The target was the ferrous iron transporter FeoA-like domain-containing protein from Eubacteriales.

Target sequence: MVLPLSHIPPASDARIIWIASEPARREKLARQGFIPDEAVHCVCRSLRRRLFLFRVRGRLILLPRKLAGEIFAEIQR

Starting nanobody, numbered sequentially along its chain: EVQLLESGGGLVQPGGSLRLSCAASGFTIRSSIMSWVRQAPGKGPEWVSGISAGDGDTYYADSVKGRFTISRDNSKNTLYLQMNSLRAEDTAVYYCARFVRIGELYVLEYRGQGTLVTVSS

Modelled complex:
């Protein structure tokens, strides 16, 4: 199942499929490891679900809801 | 110059409590997304808790939810972590951290020496 990162459950691993962000934002996300086929782990989301914490390439990256909603990934077993 | 100074760690029995402090200088914690990160011996860093800038929305790792409370005192520019019902697996060096904005996303930065929490019988 492919979902936006904003909908991936905490403590879940996923593989990025595609990024819907505009080209400039997509390039900035790519520099941080958000590219097709890259593994991502959803660590947590804020109580009000405005901020989403991921581990990508061993780094902790916090995304606001808009960005997390533009990156689509497949949940891994 | 940004500085983060952690304190309040120590030796405590299982079920006990500790309150960690992080004195910040060189920036205003109210305006920053702040977090606690811990590192157990022989393990990689584990994110523990965070508090958003402004409204102070809080968020917690599942492993500490209901037991730990993050808070801040803006007048003292200090971040806190109240740790209750401590367990052996909470043993780690605890670091205060802030998220630095890079464009429209945030990357974790921490610079302190950390404060050691040991939970042992």
């Amino acid at each position: 199942m492919v979902l936006p990162l904003s909908h991936i459950p905490p403590a879940s691993d996923a593989r990025i499929i595609w990024i819907a962000s505009e080209p400039a934002r997509r390039e900035k996300l790519a520099r941080q490891g958000f590219i097709p086929d890259e593994a991502v782990h959803c660590v947590c989301r804020s109580l009000r679900r405005r901020l989403f914490l991921f581990r990508v390439r061993g780094r902790l990256i916090l995304l606001p809801r808009k960005l997390a909603g533009e990156i689509f990934a497949e949940i891994q077993r | 110059e940004v500085q983060l100074l952690e304190s309040g760690g120590g030796l405590v029995q299982p079920g006990g409590s500790l309150r960690l402090s992080c004195a910040a200088s060189g920036f205003t914690i109210r305006s920053s997304i702040m977090s606690w990160v811990r590192q157990a011996p022989g393990k990689g860093p584990e994110w523990v808790s965070g508090i958003s800038a402004g409204d102070g929305d809080t968020y917690y790792a599942d492993s500490v939810k209901g037991r730990f409370t993050i808070s801040r005192d803006n007048s003292k520019n200090t971040l806190y972590l109240q740790m209750n019902s401590l367990r052996a697996e909470d043993t780690a060096v605890y670091y205060c951290a802030r998220f630095v904005r890079i464009g429209e996303l945030y990357v974790l930065e921490y610079r302190g020496q950390g404060t050691l929490v040991t939970v042992s019988s």

All structures and binding outcomes described here came from computational prediction, and none was measured.

## Variant 1: D57L and Y59A

The CDR2 mutations D57L and Y59A together gave a far poorer predicted binder than the starting design, which served as the first reference. Binder D57 had hydrogen-bonded to target S46 and the R48 backbone, while binder Y59 had lain against target C44, R45, S46 and L62. Leucine cannot form those bonds, and alanine lacks the ring. Either loss could have mattered, but the variant had no reliable bound structure to inspect.

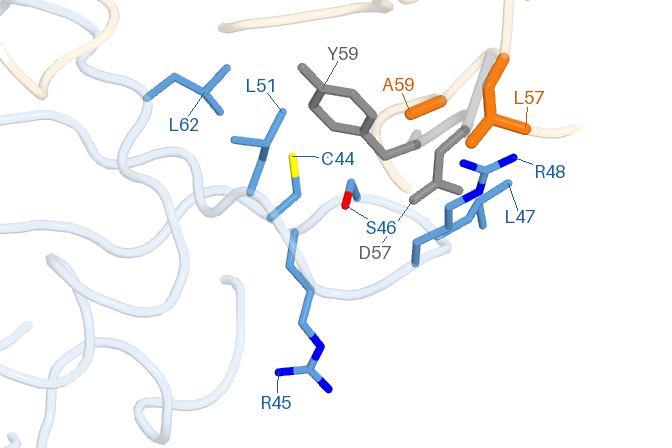
D57L and Y59A, with old side chains in gray, new ones in orange and target residues, including S46, R48 and L62, in blue. In every panel, a dashed line is a polar contact in that particular model; a bond that most other predictions lack is treated as absent in the text.

## Variant 2: D57W and E104V

Predicted affinity was far lower with D57W and the CDR3 mutation E104V. In the reference, binder E104 had formed a salt bridge with target R25 and touched target L67. Valine cannot pair with arginine that way, and tryptophan cannot accept hydrogen bonds as aspartate does. The nanobody could not be placed with confidence, and the two effects could not be separated.

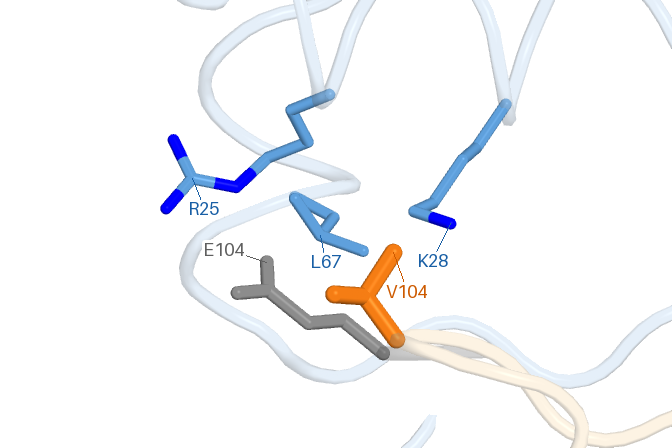
E104V with target R25, K28 and L67.

## Variant 3: Y59W and L105W

With Y59W and L105W, the modelled interaction got much stronger, and this variant became the reference. Binder W59 kept the tyrosine's contacts with target R45, S46 and L62, exchanging C44 for L51. In CDR3, L105 had touched target Q32, I61 and L63; tryptophan also reached the target's helical residues K28, L29 and L67. Both larger rings plausibly buried more nonpolar surface, although this comparison could credit neither alone.

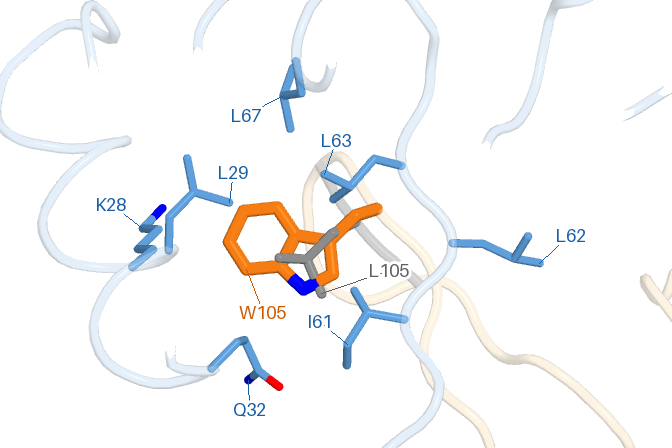
L105W among target K28, L29, Q32, I61, L63 and L67.

## Variant 4: F99V

F99V, in CDR3, was computed to be strongly unfavorable. The phenylalanine had rested on three leucines from the target's strands, L53, L60 and L62. Valine is also hydrophobic, but was probably too short to span that patch. No dependable binding arrangement emerged, so this explanation rested on the old contacts.

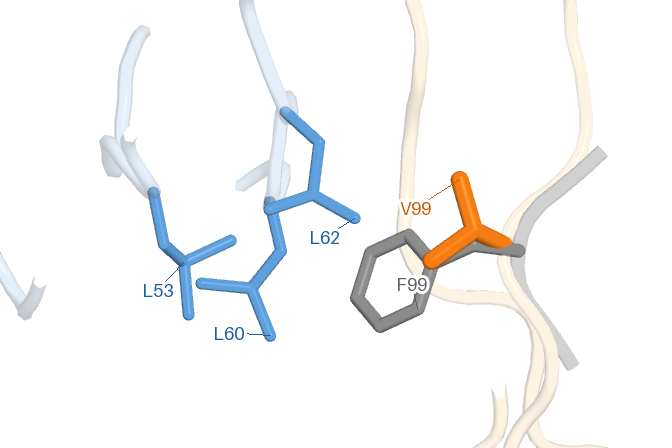
F99V laid onto the reference pose, with target L53, L60 and L62.

## Variant 5: T58I and Y106S

The variant carrying T58I and Y106S was predicted to bind more weakly. Binder residue 58 only grazed target L47 before and after. Binder S106 preserved the backbone hydrogen bond and packing with target L62, but lost the tyrosine's contact with target L51. Reduced coverage of that leucine was a plausible cause, though T58I could have contributed.

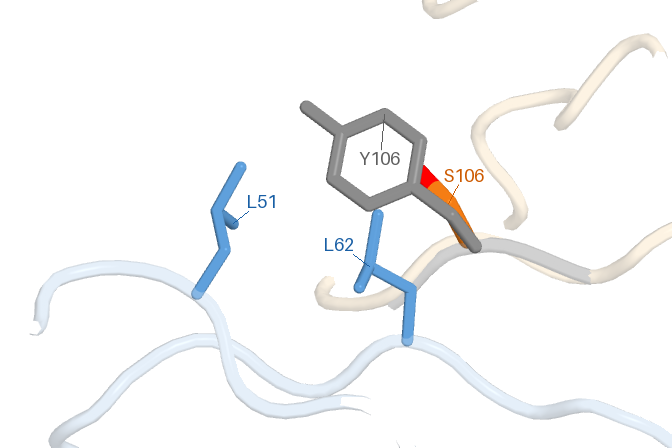
Y106S beside target L51 and L62.

## Variant 6: D57E and Y106F

Combining D57E with Y106F left predicted affinity about the same, and neither mutation was kept. Binder D57 had packed against target R48, whereas the longer glutamate only brushed L47 and R48. Binder F106 held on to target L62 but not L51, and binder W59 lost contact with target R45 and S46. These losses did not explain the neutral result, and they cautioned against blaming the previous outcome on target L51 alone.

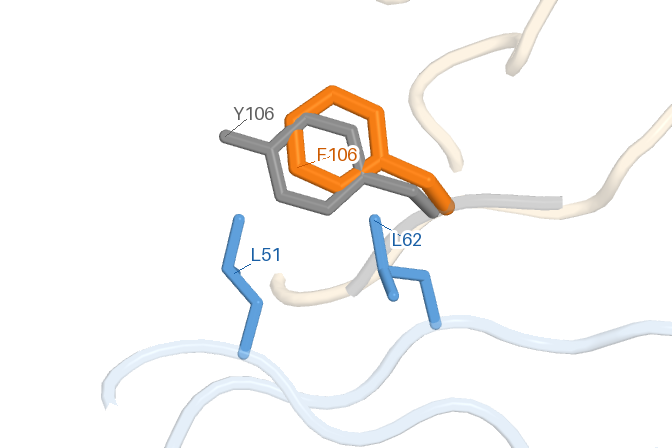
Y106F beside target L51 and L62.

## Variant 7: W59Y and L108F

The modelled interaction got much weaker when W59Y was paired with L108F. Binder W59 had covered target R45, S46, L51 and L62, and the backbone of binder L108 had hydrogen-bonded to that of target L60. Returning to tyrosine may have surrendered useful packing, or phenylalanine may have crowded the backbone pairing. With two mutations and no trustworthy pose, the cause stayed open.

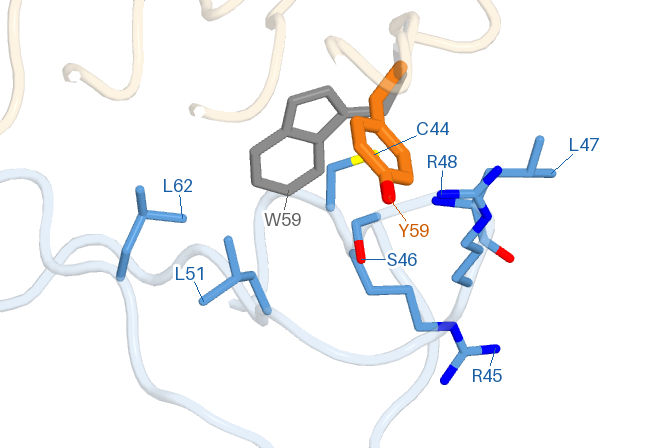
W59Y laid onto the reference pose, with target residues including R45, S46, L51 and L62.

## Variant 8: S52D

S52D, in CDR2, produced a better predicted binder and was carried forward. Both serine and aspartate made only marginal contact with target L51, so the visible changes lay elsewhere. Binder W47 gained packing against target L60, binder D55 a backbone hydrogen bond to target R48, and binder D57 a bond to the target's L47 backbone. Binder P45 lost its bond to target R55. Extra negative charge may have helped CDR2 settle against the target loop bearing R48 and R50.

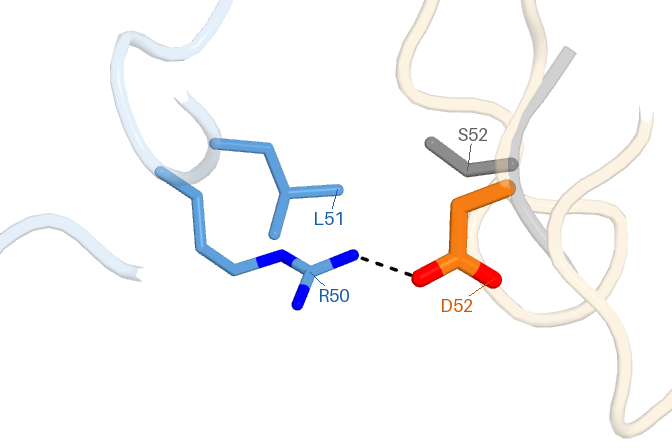
S52D with target R50 and L51.

## Variant 9: W59T

On its own, W59T made predicted affinity far lower. The tryptophan had spread across target C44, R45, S46, L51 and L62, while threonine touched only L47. The newly gained hydrogen bonds from binder D55 and D57 also disappeared. This suggested that the large ring both supplied packing and held the neighboring polar residues in position.

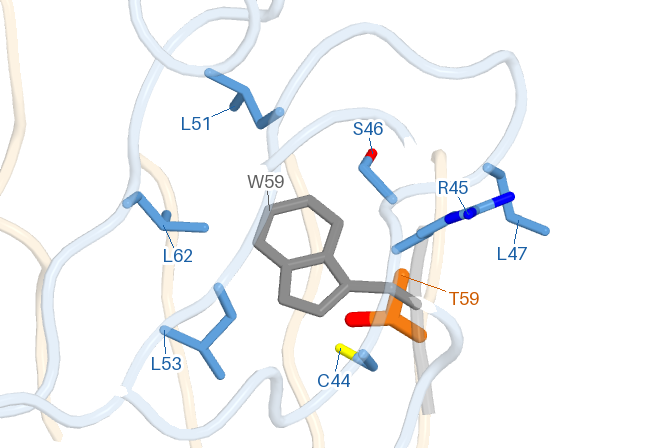
W59T with target residues including C44, R45, S46, L47, L51 and L62.

## Variant 10: L108I

L108I was computed to be roughly neutral, so the reference kept its leucine. Isoleucine still lay against target L60, although the backbone hydrogen bond to that residue was gone, as was its contact with binder W47. An aliphatic side chain of the same size apparently sufficed despite those losses.

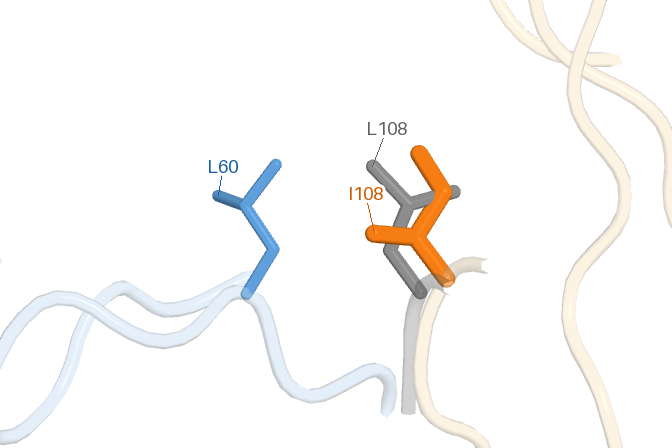
L108I next to target L60.

## Variant 11: W105L

After the reversion W105L, the nanobody was predicted to bind about as tightly as the reference, which retained W105. Leucine kept target Q32, I61 and L63 but gave up K28, L29 and L67, while binder E104 picked up target L67. The tryptophan's additional contacts therefore seemed to add little. By inference, Y59W had supplied most of the gain in variant 3, although that earlier design lacked S52D.

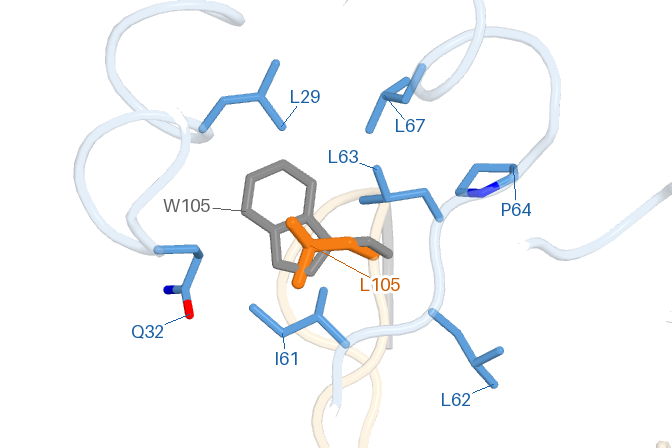
W105L among target L29, Q32, I61, L63 and L67.

## Variant 12: D57L

Tested alone, D57L weakened the modelled interaction. Leucine still leaned on target R48, but could not reproduce the aspartate's hydrogen bonds to target S46 and the L47 and R48 backbone. Among other shifts, binder D55 lost its backbone bond to target R48, and binder W59 traded target S46 for L47. Nonpolar contact appeared to be an inadequate substitute for hydrogen bonding along this loop.

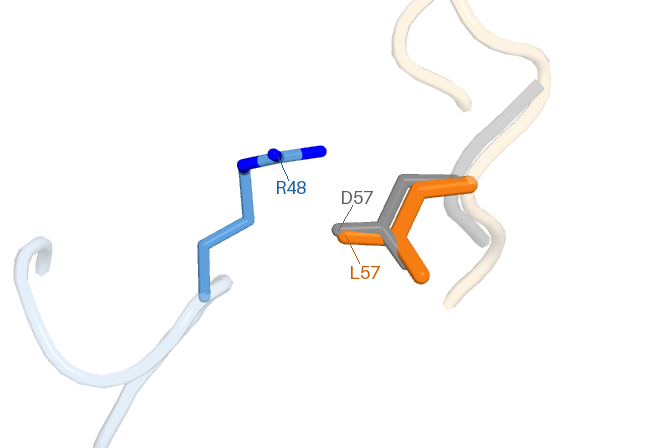
D57L beside target R48, with the old binder laid onto the new pose.

## Variant 13: I33W

The CDR1 mutation I33W yielded a much poorer predicted binder. Isoleucine had touched target L62, and tryptophan reached L51 as well. However, binder D55 lost its backbone bond to target R48, and binder D57 lost its bonds to the target's L47 and R48 backbone. The bulky ring may have pushed that loop away from CDR2, gaining local packing at the expense of the surrounding fit.

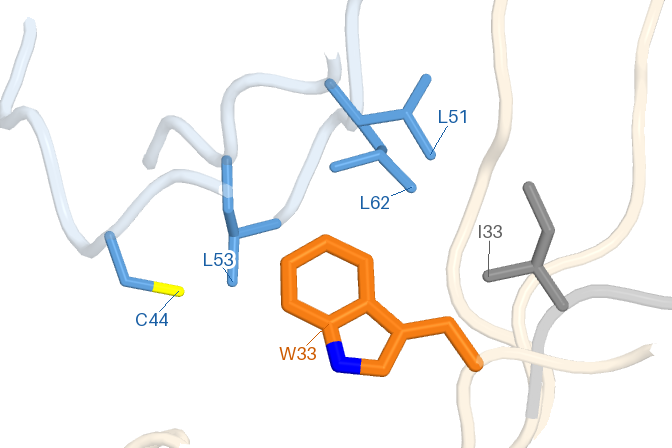
I33W with target C44, L51, L53 and L62.

## Variant 14: Y106W

Predicted affinity was higher with Y106W, which joined the reference. Tryptophan maintained the tyrosine's packing and backbone hydrogen bond with target L62, and added target L51, which the tyrosine no longer reached in the preceding reference. The wider ring probably covered both leucines more fully. Unlike I33W, it reached target L51 without costing contacts elsewhere.

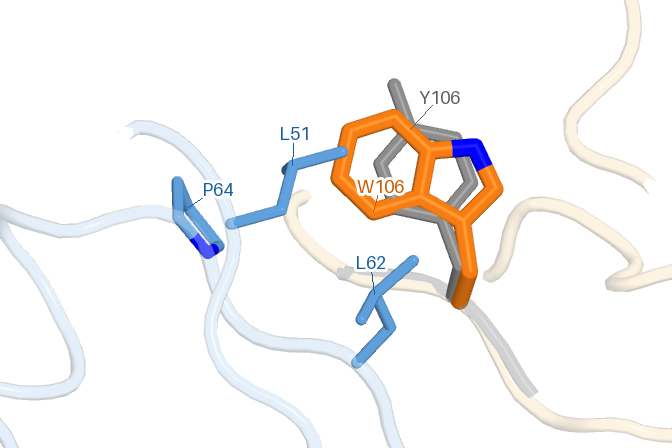
Y106W with target L51, L62 and P64.

## Variant 15: D57N

D57N was computed to be unfavorable. Asparagine resembles aspartate in shape, yet it only skimmed target R48 and made none of the hydrogen bonds to target S46, L47 and R48. Salt bridges from binder D52 to target R50 and from binder D55 to target R48 also vanished, along with binder W47's contact with target L60. Polarity alone seemed insufficient, pointing to a role for the negative charge.

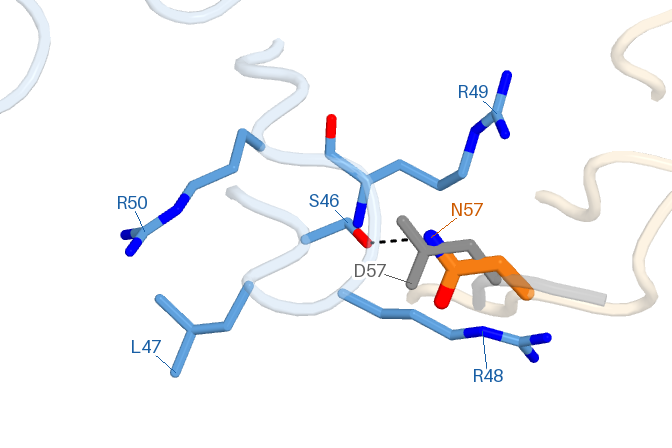
D57N alongside target S46, L47, R48, R49 and R50.

## Variant 16: F99Y

With F99Y, the nanobody was predicted to bind more weakly, and the reference stood. Tyrosine retained target L62 but lost L53 and L60, while binder D55 and D57 each lost a hydrogen bond to target R48. The added hydroxyl was probably hard to accommodate among leucines, whose side chains offer it no bonding partner.

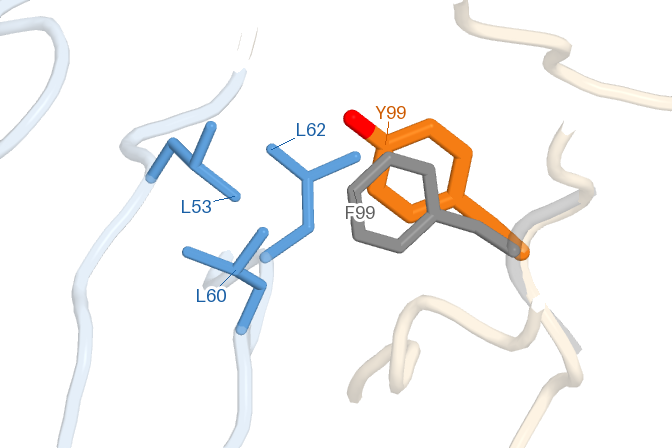
F99Y with target L53, L60 and L62.

## The final design

The best design overall was variant 14, carrying S52D, Y59W, L105W and Y106W. It was predicted to bind far more tightly than the starting nanobody, with a confidently modelled interface.

Final sequence: EVQLLESGGGLVQPGGSLRLSCAASGFTIRSSIMSWVRQAPGKGPEWVSGIDAGDGDTWYADSVKGRFTISRDNSKNTLYLQMNSLRAEDTAVYYCARFVRIGEWWVLEYRGQGTLVTVSS

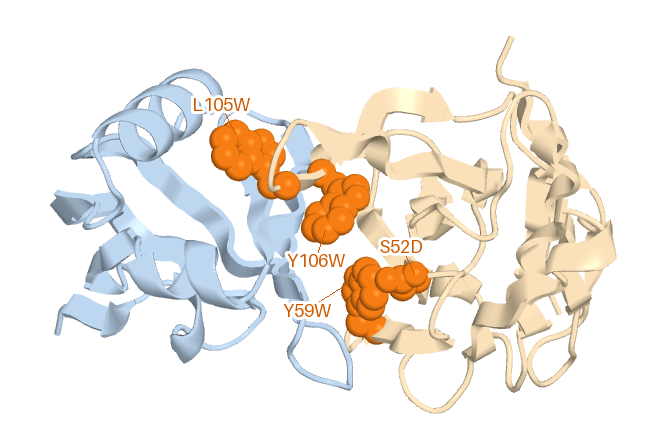
The whole final complex, with the target in pale blue, the binder in pale orange and side chains that differ from the start as orange spheres.

## What this target wants from a binder

The predictions favored aromatic side chains over the target's leucine-rich strands. Tryptophan did best at binder positions 59 and 106, both contacting target L51 and L62, and phenylalanine did best at binder position 99, spanning target L53, L60 and L62. Binder I33 and framework W47 completed this packing, although W47 was never varied. Binder position 105 accepted leucine or tryptophan, and 108 accepted leucine or isoleucine.

Facing the target loop from S46 to R50, the predictions favored an acidic CDR2. Aspartate improved on serine at binder position 52 and outperformed leucine and asparagine at 57, where glutamate was tolerated in a double mutant. The final model also contained salt bridges from binder D55 to target R48 and R50, binder E104 to target R25, and binder E109 to target R59, none tested in isolation. The backbones of binder T58, W106 and L108 paired with target L47, L62 and L60, respectively.

The predictions argued against a small side chain at binder position 59, a smaller or hydroxyl-bearing one at 99, loss of charge at 57, and a bulky ring at 33. Added bulk was favored where it covered the target's leucines while leaving the hydrogen bonds of CDR2 intact.